The starting design is a 63-residue helical minibinder against a ClbS/DfsB family four-helix bundle protein from Candidatus Saccharibacteria.

Starting design: MKKFSPREQEEAILKILRKAAEQGFTPRQLVQLYNYLRENPEALIEIFLEDQDDDDYIFGYRN

Target: MPIPAHKSALQHAIRHECAALWPLLEAAAPWADELVLPGQIKGTMMNPHQLASYLLGWATTVLEWGSEYHQTHMVPTIITTGYGAVAQKFYMQYADIAYGAVLTKLDEAVAAIDQLIEQTSEDDLYRVVWYRTKTSGREYTMARIIELNTVAPLRNAHGRLRKAMEEREDEHATKRSFA

A model of the two together, with the target as the first chain:
């Protein structure tokens, strides 16, 4: 999937996806610890509280990488592990924080990422390679990494949450029709 | 149908935990991850297989 072509387009894409997701996150509040949806790895499950924690964890990680870059003028060290394990870390990190507070923190983190993008030049966002995969040699710029940790996961979360709510509604409708 | 033997399960968990420790998981987070993986063998298999390809695993979205 192509990333937004320039800095302001990236900022707009993040706002757009966040705005699209937010009503579903709010609607999920009564069932934030109970509604079951597919997790970040095939064969795993999560709830809306965990989904929000996952999004917050990655948004926070992007902010840490961006801060390191600006503080040191060096590309941050990105160490790979499976994001299934990282998802469990993020779920546990915010498990004792109320869902509404997680949403508030997520909103603040997204706003901080907007400011991170604002203070970063077009060249730094789109021309500096931050990570190269060992196997395929695929290169990731700062903008691509921001997109993969904001735009894409926000859009994916919207689709997952919408589908889970539709499936719950369909199951309810099916039970009514057999009554 | 693929399942880990008890030995394969322990080896997979340790490999996952070693990599997580390198990424700065705290001791509490490592214990929690260990317990999760032991209690969820289907998830363990999928997370272990994820470690075979480093292209997609550090980001908030996977295709």
């Amino acid at each position: 999937m192509p990333i937004p072509a320039h800095k302001s387009a990236l900022q707009h894409a993040i706002r757009h996806e966040c705005a699209a997701l937010w009503p579903l996150l709010e609607a999920a509040a009564p069932w934030a610890d109970e509604l079951v949806l597919p997790g970040q790895i095939k064969g795993t499950m999560m709830n809306p509280h965990q989904l929000a924690s996952y999004l917050l964890g990655w948004a926070t990680t992007v902010l840490e990488w961006g801060s390191e870059y600006h503080q040191t003028h060096m590309v941050p060290t990105i160490i790979t592990t499976g994001y299934g394990a990282v998802a469990q870390k993020f779920y546990m990190q915010y498990a004792d924080i109320a869902y509404g507070a997680v949403l508030t923190k997520l909103d603040e983190a997204v706003a901080a990422i907007d400011q991170l993008i604002e203070q970063t030049s077009e060249d730094d966002l789109y021309r500096v390679v931050w990570y190269r995969t060992k196997t395929s040699g695929r290169e990731y710029t700062m903008a691509r990494i921001i997109e993969l940790n904001t735009v894409a996961p926000l859009r994916n979360a919207h689709g997952r949450l919408r589908k889970a709510m539709e499936e719950r509604e369909d199951e309810h409708a099916t039970k009514r029709s057999f009554a | 149908m693929k399942k880990f033997s008890p030995r394969e399960q322990e080896e997979a968990i340790l490999k996952i935990l070693r990599k997580a420790a390198e990424q700065g998981f705290t001791p509490r987070q490592l214990v929690q991850l260990y317990n999760y993986l032991r209690e969820n063998p289907e998830a363990l298999i999928e997370i272990f297989l994820e470690d075979q390809d480093d292209d997609d695993y550090i980001f908030g979205y996977r295709n």

Every structure and binding outcome here comes from computational prediction rather than measurement.

Binder F25, Q29, Q32, L33 and Y36, in and beside helix 2, lie along the target helix carrying A85, Q88, K89 and M92. Binder helix 3 meets target I41 and G82 to G84, while helix 4 reaches target Y131 to N149. Each variant is compared with the reference, the best design so far. Below, residues belong to the binder unless marked as the target's.

## Variant 1

Q: F25 and Q29 touch target K89, I58 touches target T80 and Y131, and R62 meets target Y83. What do F25L, Q29I, I58M and R62E do?

A: The predicted effect is strongly negative. The binder cannot be placed reliably, so contacts offer no explanation.

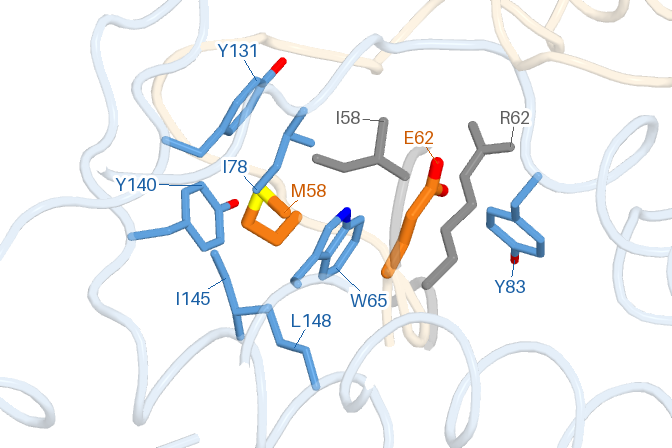
I58M and R62E overlaid on the earlier pose near target Y83 and Y131, with old side chains gray, new ones orange and target residues blue. Dashes in these pictures mark polar contacts in a single prediction; the description keeps to bonds found in a majority of the models.

## Variant 2

Q: F25 and Q32 lie along the target helix, I58 touches target Y131, and F59 sits among target Y131, Y140, I145, L148 and N149. How do F25H, Q32M, I58T and F59S fare?

A: They come out behind in the prediction. No dependable pose emerges; lost hydrophobic bulk may contribute.

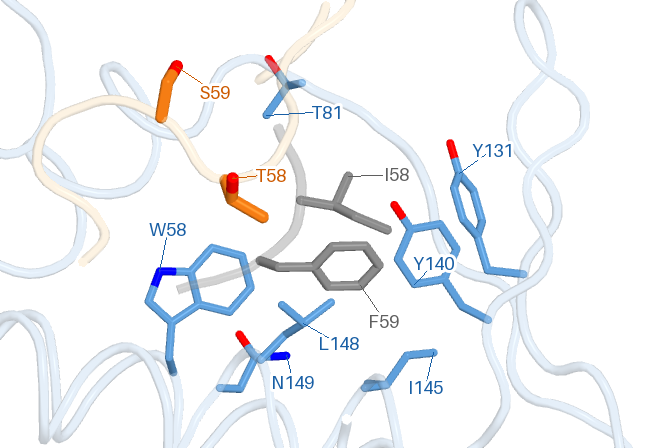
F59S and I58T overlaid on the earlier pose, near target Y131, Y140 and L148.

## Variant 3

Q: The F59 ring rests on that largely hydrophobic patch. What follows from F59E alone?

A: It is computed to be highly favorable and becomes the reference. The binder shifts, and E59 forms salt bridges with target R138 and R144 and a hydrogen bond with target Y140. The carboxylate probably exploits positive charges bordering the patch.

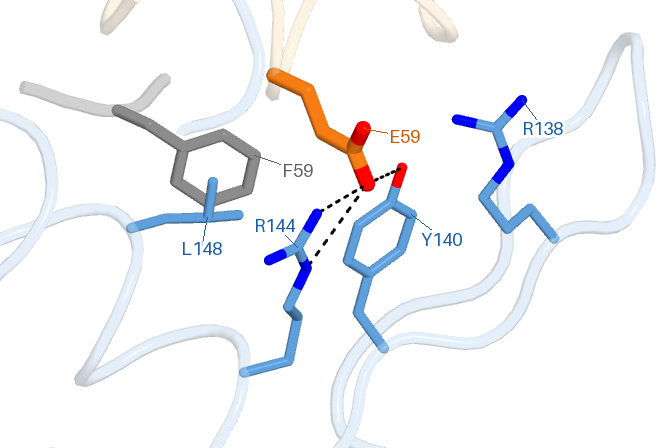
F59E near target R138, Y140 and R144, with the old binder overlaid on the new pose.

## Variant 4

Q: Q23 hydrogen-bonds to target T81 and D56 to target T133 and S136; I58 touches target Y131, Y140 and L148, while E39 has no lasting partner. What about Q23L, E39Q, D56K and I58F?

A: The predicted effect is negative. F58 covers more target surface, but L23 and K56 lose the hydrogen bonds, which may outweigh the added packing.

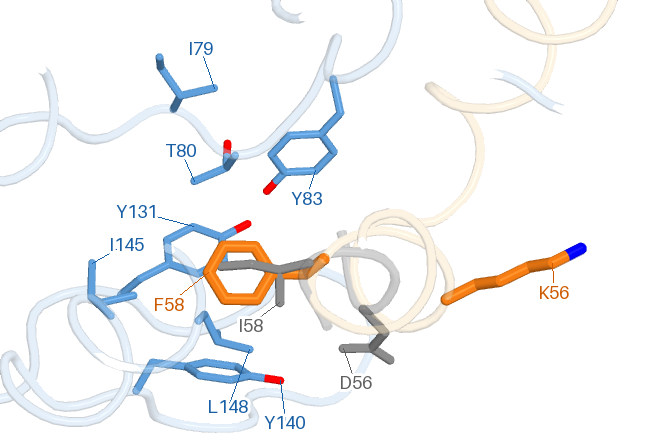
I58F and D56K, with target T80, Y131, Y140 and L148.

## Variant 5

Q: L33 touches target A85, E46 touches target K42, and the N63 backbone hydrogen-bonds to target N156; I45 lacks a steady partner. How do L33F, I45A, E46Q and N63F compare?

A: They come out far ahead in the prediction, and all carry forward. F33 additionally reaches target Q88, Q46 adds target I41, and F63 lies against target R160. Broader packing plausibly helps, though no edit is isolated.

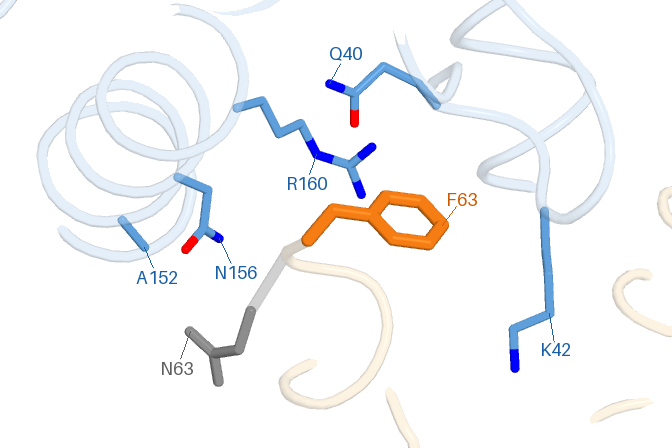
N63F near target A152, N156 and R160.

## Variant 6

Q: Q32, F33 and I58 contact target M92, Q88 and Y140 respectively, and D51 grazes target G82. What results from Q32R, F33M, D51A and I58L?

A: The combination is computed to be very unfavorable. Its pose is too uncertain to reveal why.

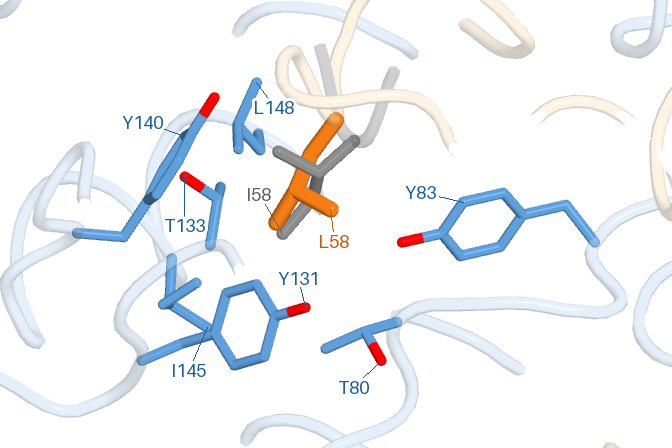
I58L among target Y131, Y140 and L148.

## Variant 7

Q: D54 only brushes target T81 and T135. What does D54Q do?

A: It falls far behind in the prediction. Q54 finds no lasting partner, and D56 loses a hydrogen bond to target S136. The negative charge may matter more than its sparse contacts suggest.

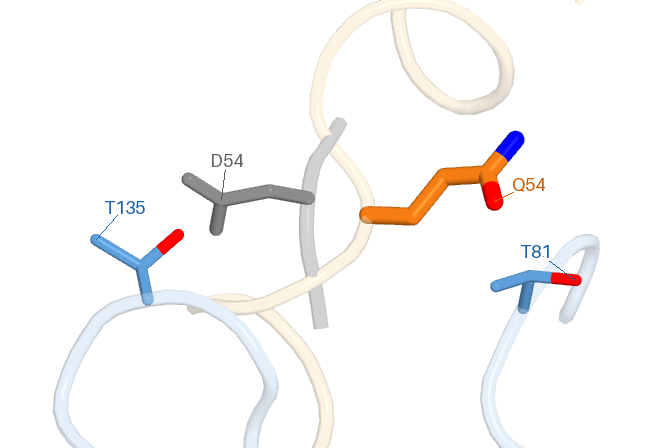
D54Q beside target T81 and T135.

## Variant 8

Q: How does D54G, at the same lightly touching aspartate, fare?

A: The predicted effect is again strongly negative. G54 holds no contact, and R62 loses its hydrogen bond to target L148. Glycine removes the charge and may also loosen helix 4.

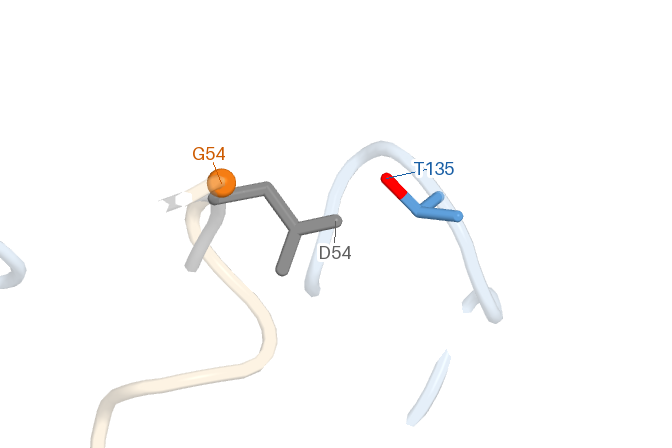
D54G beside target T135.

## Variant 9

Q: Q23 hydrogen-bonds to target T81 and D56 to target T133 and S136; Q46 touches target I41 and K42, and F63 meets target R160. What do Q23L, Q46R, D56E and F63D yield?

A: This set is computed to be unfavorable. E56 gains a salt bridge with target R138, but L23 loses its hydrogen bond and D63 scarcely reaches the target. Those losses may dominate.

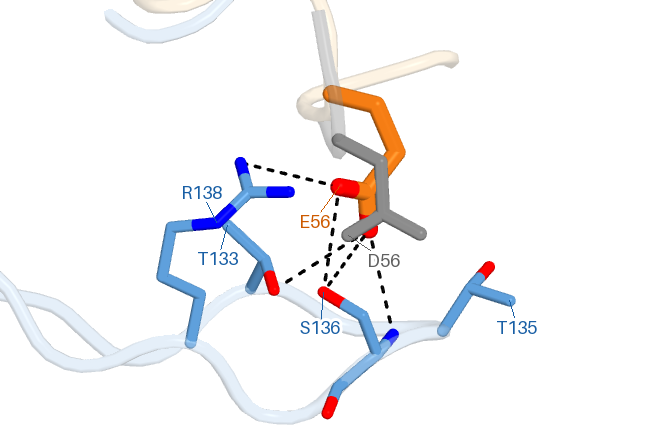
D56E with target T133, S136 and R138.

## Variant 10

Q: Q32 touches target M92, D54 and D56 lie by target T135, and Y61 rests on target Y83. What happens with Q32W, D54T, D56Q and Y61I?

A: The variant comes out far behind in the prediction. With no trustworthy pose, the loss of acidic side chains is only a possible cause.

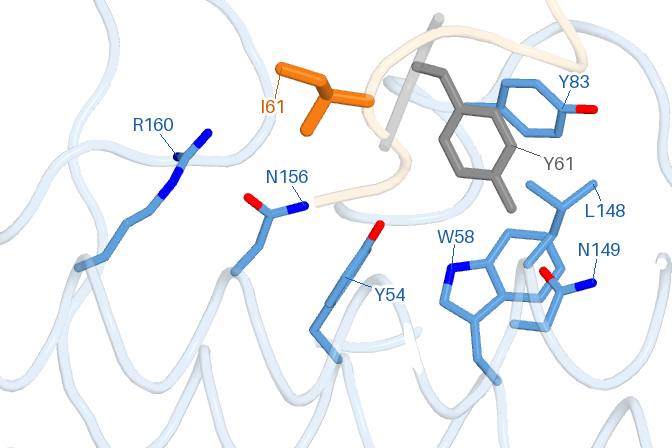
Y61I near target W58, Y83 and N149.

## Variant 11

Q: D54 grazes the target, Y57 has no steady partner, I58 touches target Y140, and Y61 touches target Y83. How do D54E, Y57S, I58F and Y61R fare?

A: The predicted effect is positive, making this the reference. E54 hydrogen-bonds to target T80 and Y131, and S57 to target T81. F58 nestles among target T80, Y131, Y140, I145 and L148. R61 lies against target W58 and Y83 while hydrogen-bonding to target N149 and the target L148 backbone. Longer acidic reach and fuller packing may both help, but the credit belongs to the set.

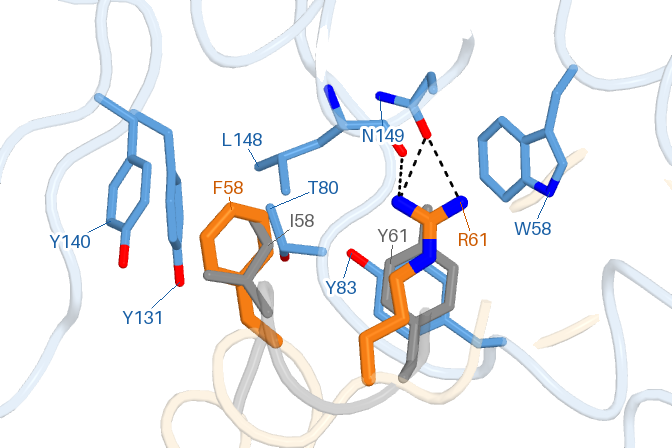
I58F and Y61R with target W58, Y83, Y131 and Y140.

## Variant 12

Q: K19 hydrogen-bonds to target T81, E54 to target T80 and Y131, and D55 to the target K134 to S136 backbone. F63 now covers target L148, A152, P153 and N156. What about K19R, E54N, D55N and F63M?

A: They come out behind in the prediction. M63 retains most of the packing, but the other edited positions lose their hydrogen bonds, the likelier cost.

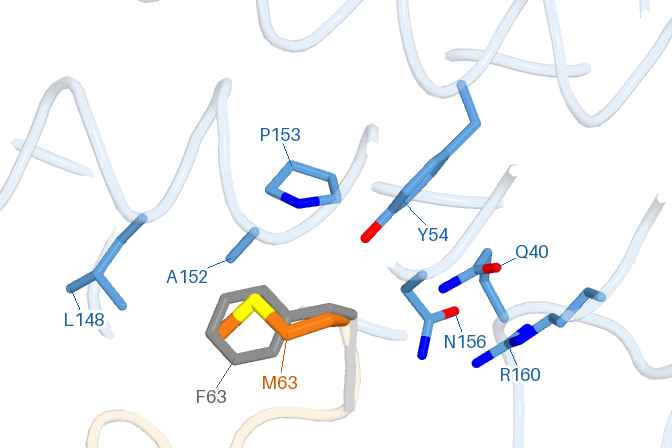
F63M near target A152, P153 and N156.

## Variant 13

Q: I47, in helix 3, sits against target I41 and G84. What does I47K do?

A: It is computed to be highly unfavorable. K47 contacts target G82 and A85 instead. A charged side chain probably suits the nonpolar spot by target I41 poorly.

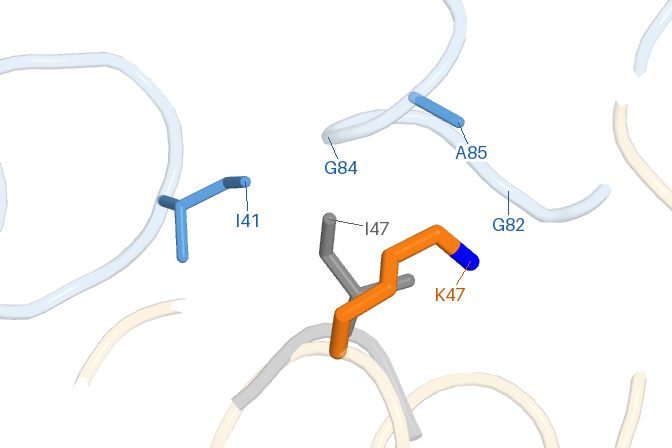
I47K with target I41, G82, G84 and A85.

## Variant 14

Q: Q29, in helix 2, touches target M92. How does Q29Y compare?

A: Its predicted effect is negative. Y29 spreads across target K89, M92 and Q93, so the contacts do not explain the decline.

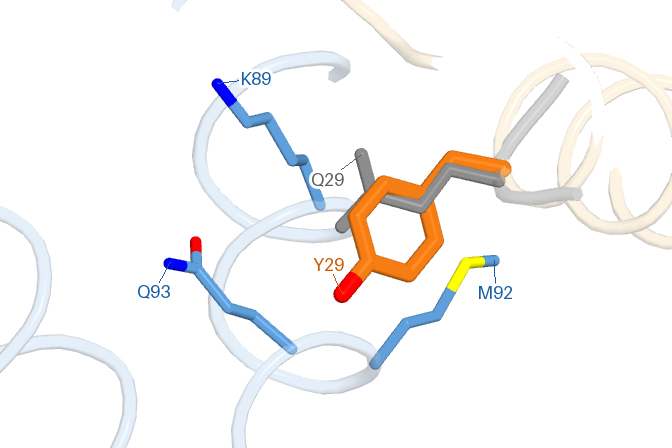
Q29Y beside target K89, M92 and Q93.

## Variant 15

Q: Y36, further along helix 2, leans on target Q88. What follows from Y36W?

A: The prediction is about level, and the reference stays. W36 adds target I41 while I47 loses target G84, perhaps an even trade.

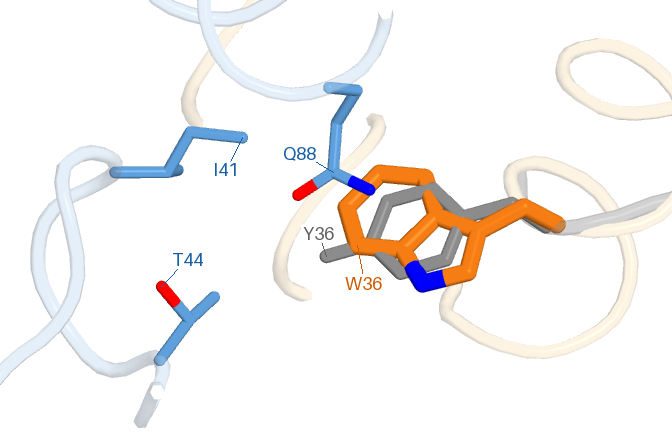
Y36W near target I41, T44 and Q88.

## Variant 16

Q: The terminal F63 covers target L148, A152, P153 and N156. What does F63Y bring?

A: The computed result is essentially unchanged, so F63 stays. Y63 covers the same residues, suggesting that the hydroxyl adds little.

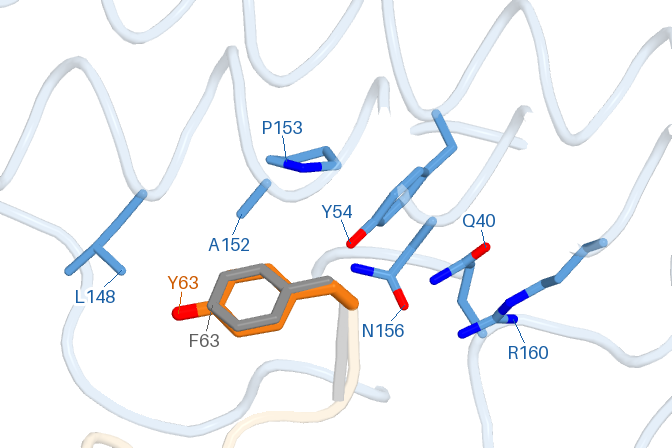
F63Y with target L148, A152, P153 and N156.

## Variant 17

Q: I16 has no steady partner, Q46 touches target I41 and K42, D55 grips the target K134 loop, and F63 rests by target P153. How do I16V, Q46N, D55P and F63N fare?

A: They land far behind in the prediction. The pose moves, P55 loses the loop, E54 loses its hydrogen bonds, and N63 only skims target N156. Proline may distort helix 4, though its share is not isolated.

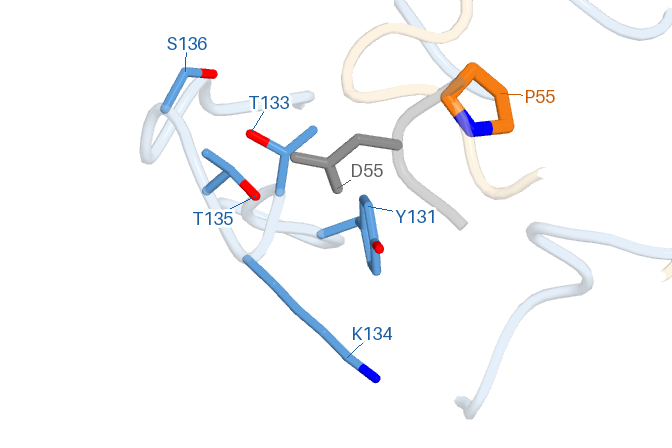
D55P beside target K134, T135 and S136.

## Variant 18

Q: E50, in helix 3, now just grazes target K42. What does E50L do?

A: The edit is computed to be unfavorable. L50 finds no lasting partner. Lost attraction to the lysine is possible, but such slight contact explains little.

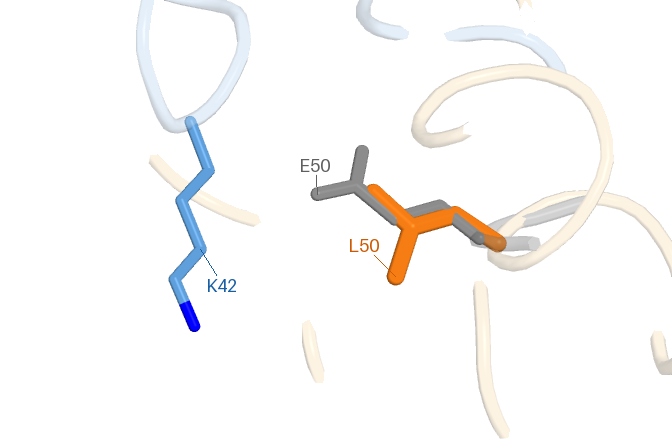
E50L near target K42.

## What the target wants

The best design is variant 11, far ahead of the start in the prediction and with a confidently modelled interface. It carries L33F, I45A, E46Q, D54E, Y57S, I58F, F59E, Y61R and N63F.

Final design: MKKFSPREQEEAILKILRKAAEQGFTPRQLVQFYNYLRENPEALAQIFLEDQDEDDSFEGRRF

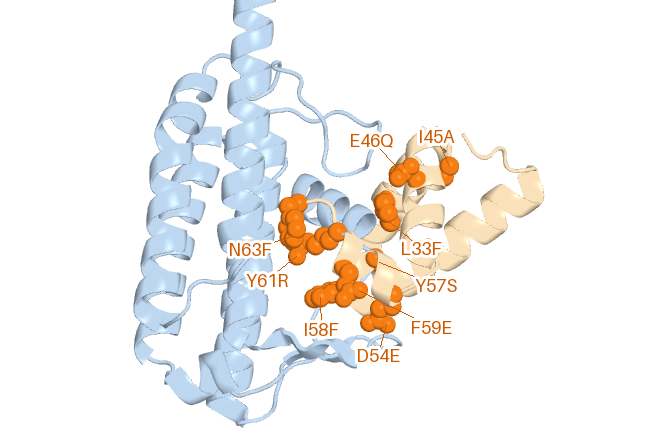
The final complex, with the target pale blue, the binder pale orange and side chains that differ from the start as orange spheres.

The predictions favor an acidic helix 4. Single edits support glutamate at 59, near target R138 and Y140, and an acid at 54. Combined edits suggest keeping D55 and D56 by the target loop, small polar S57 by target T81, aromatic F58 in the hydrophobic patch, R61 by target W58 and Y83, and a phenylalanine or tyrosine at 63. Elsewhere, they favor nonpolar I47 against target I41, while the best design retains F25 and F33 over target A85.

The predictions disfavor glutamine or glycine at 54, lysine at 47, leucine at 50 and tyrosine at 29. Extra contact alone does not ensure better predicted binding.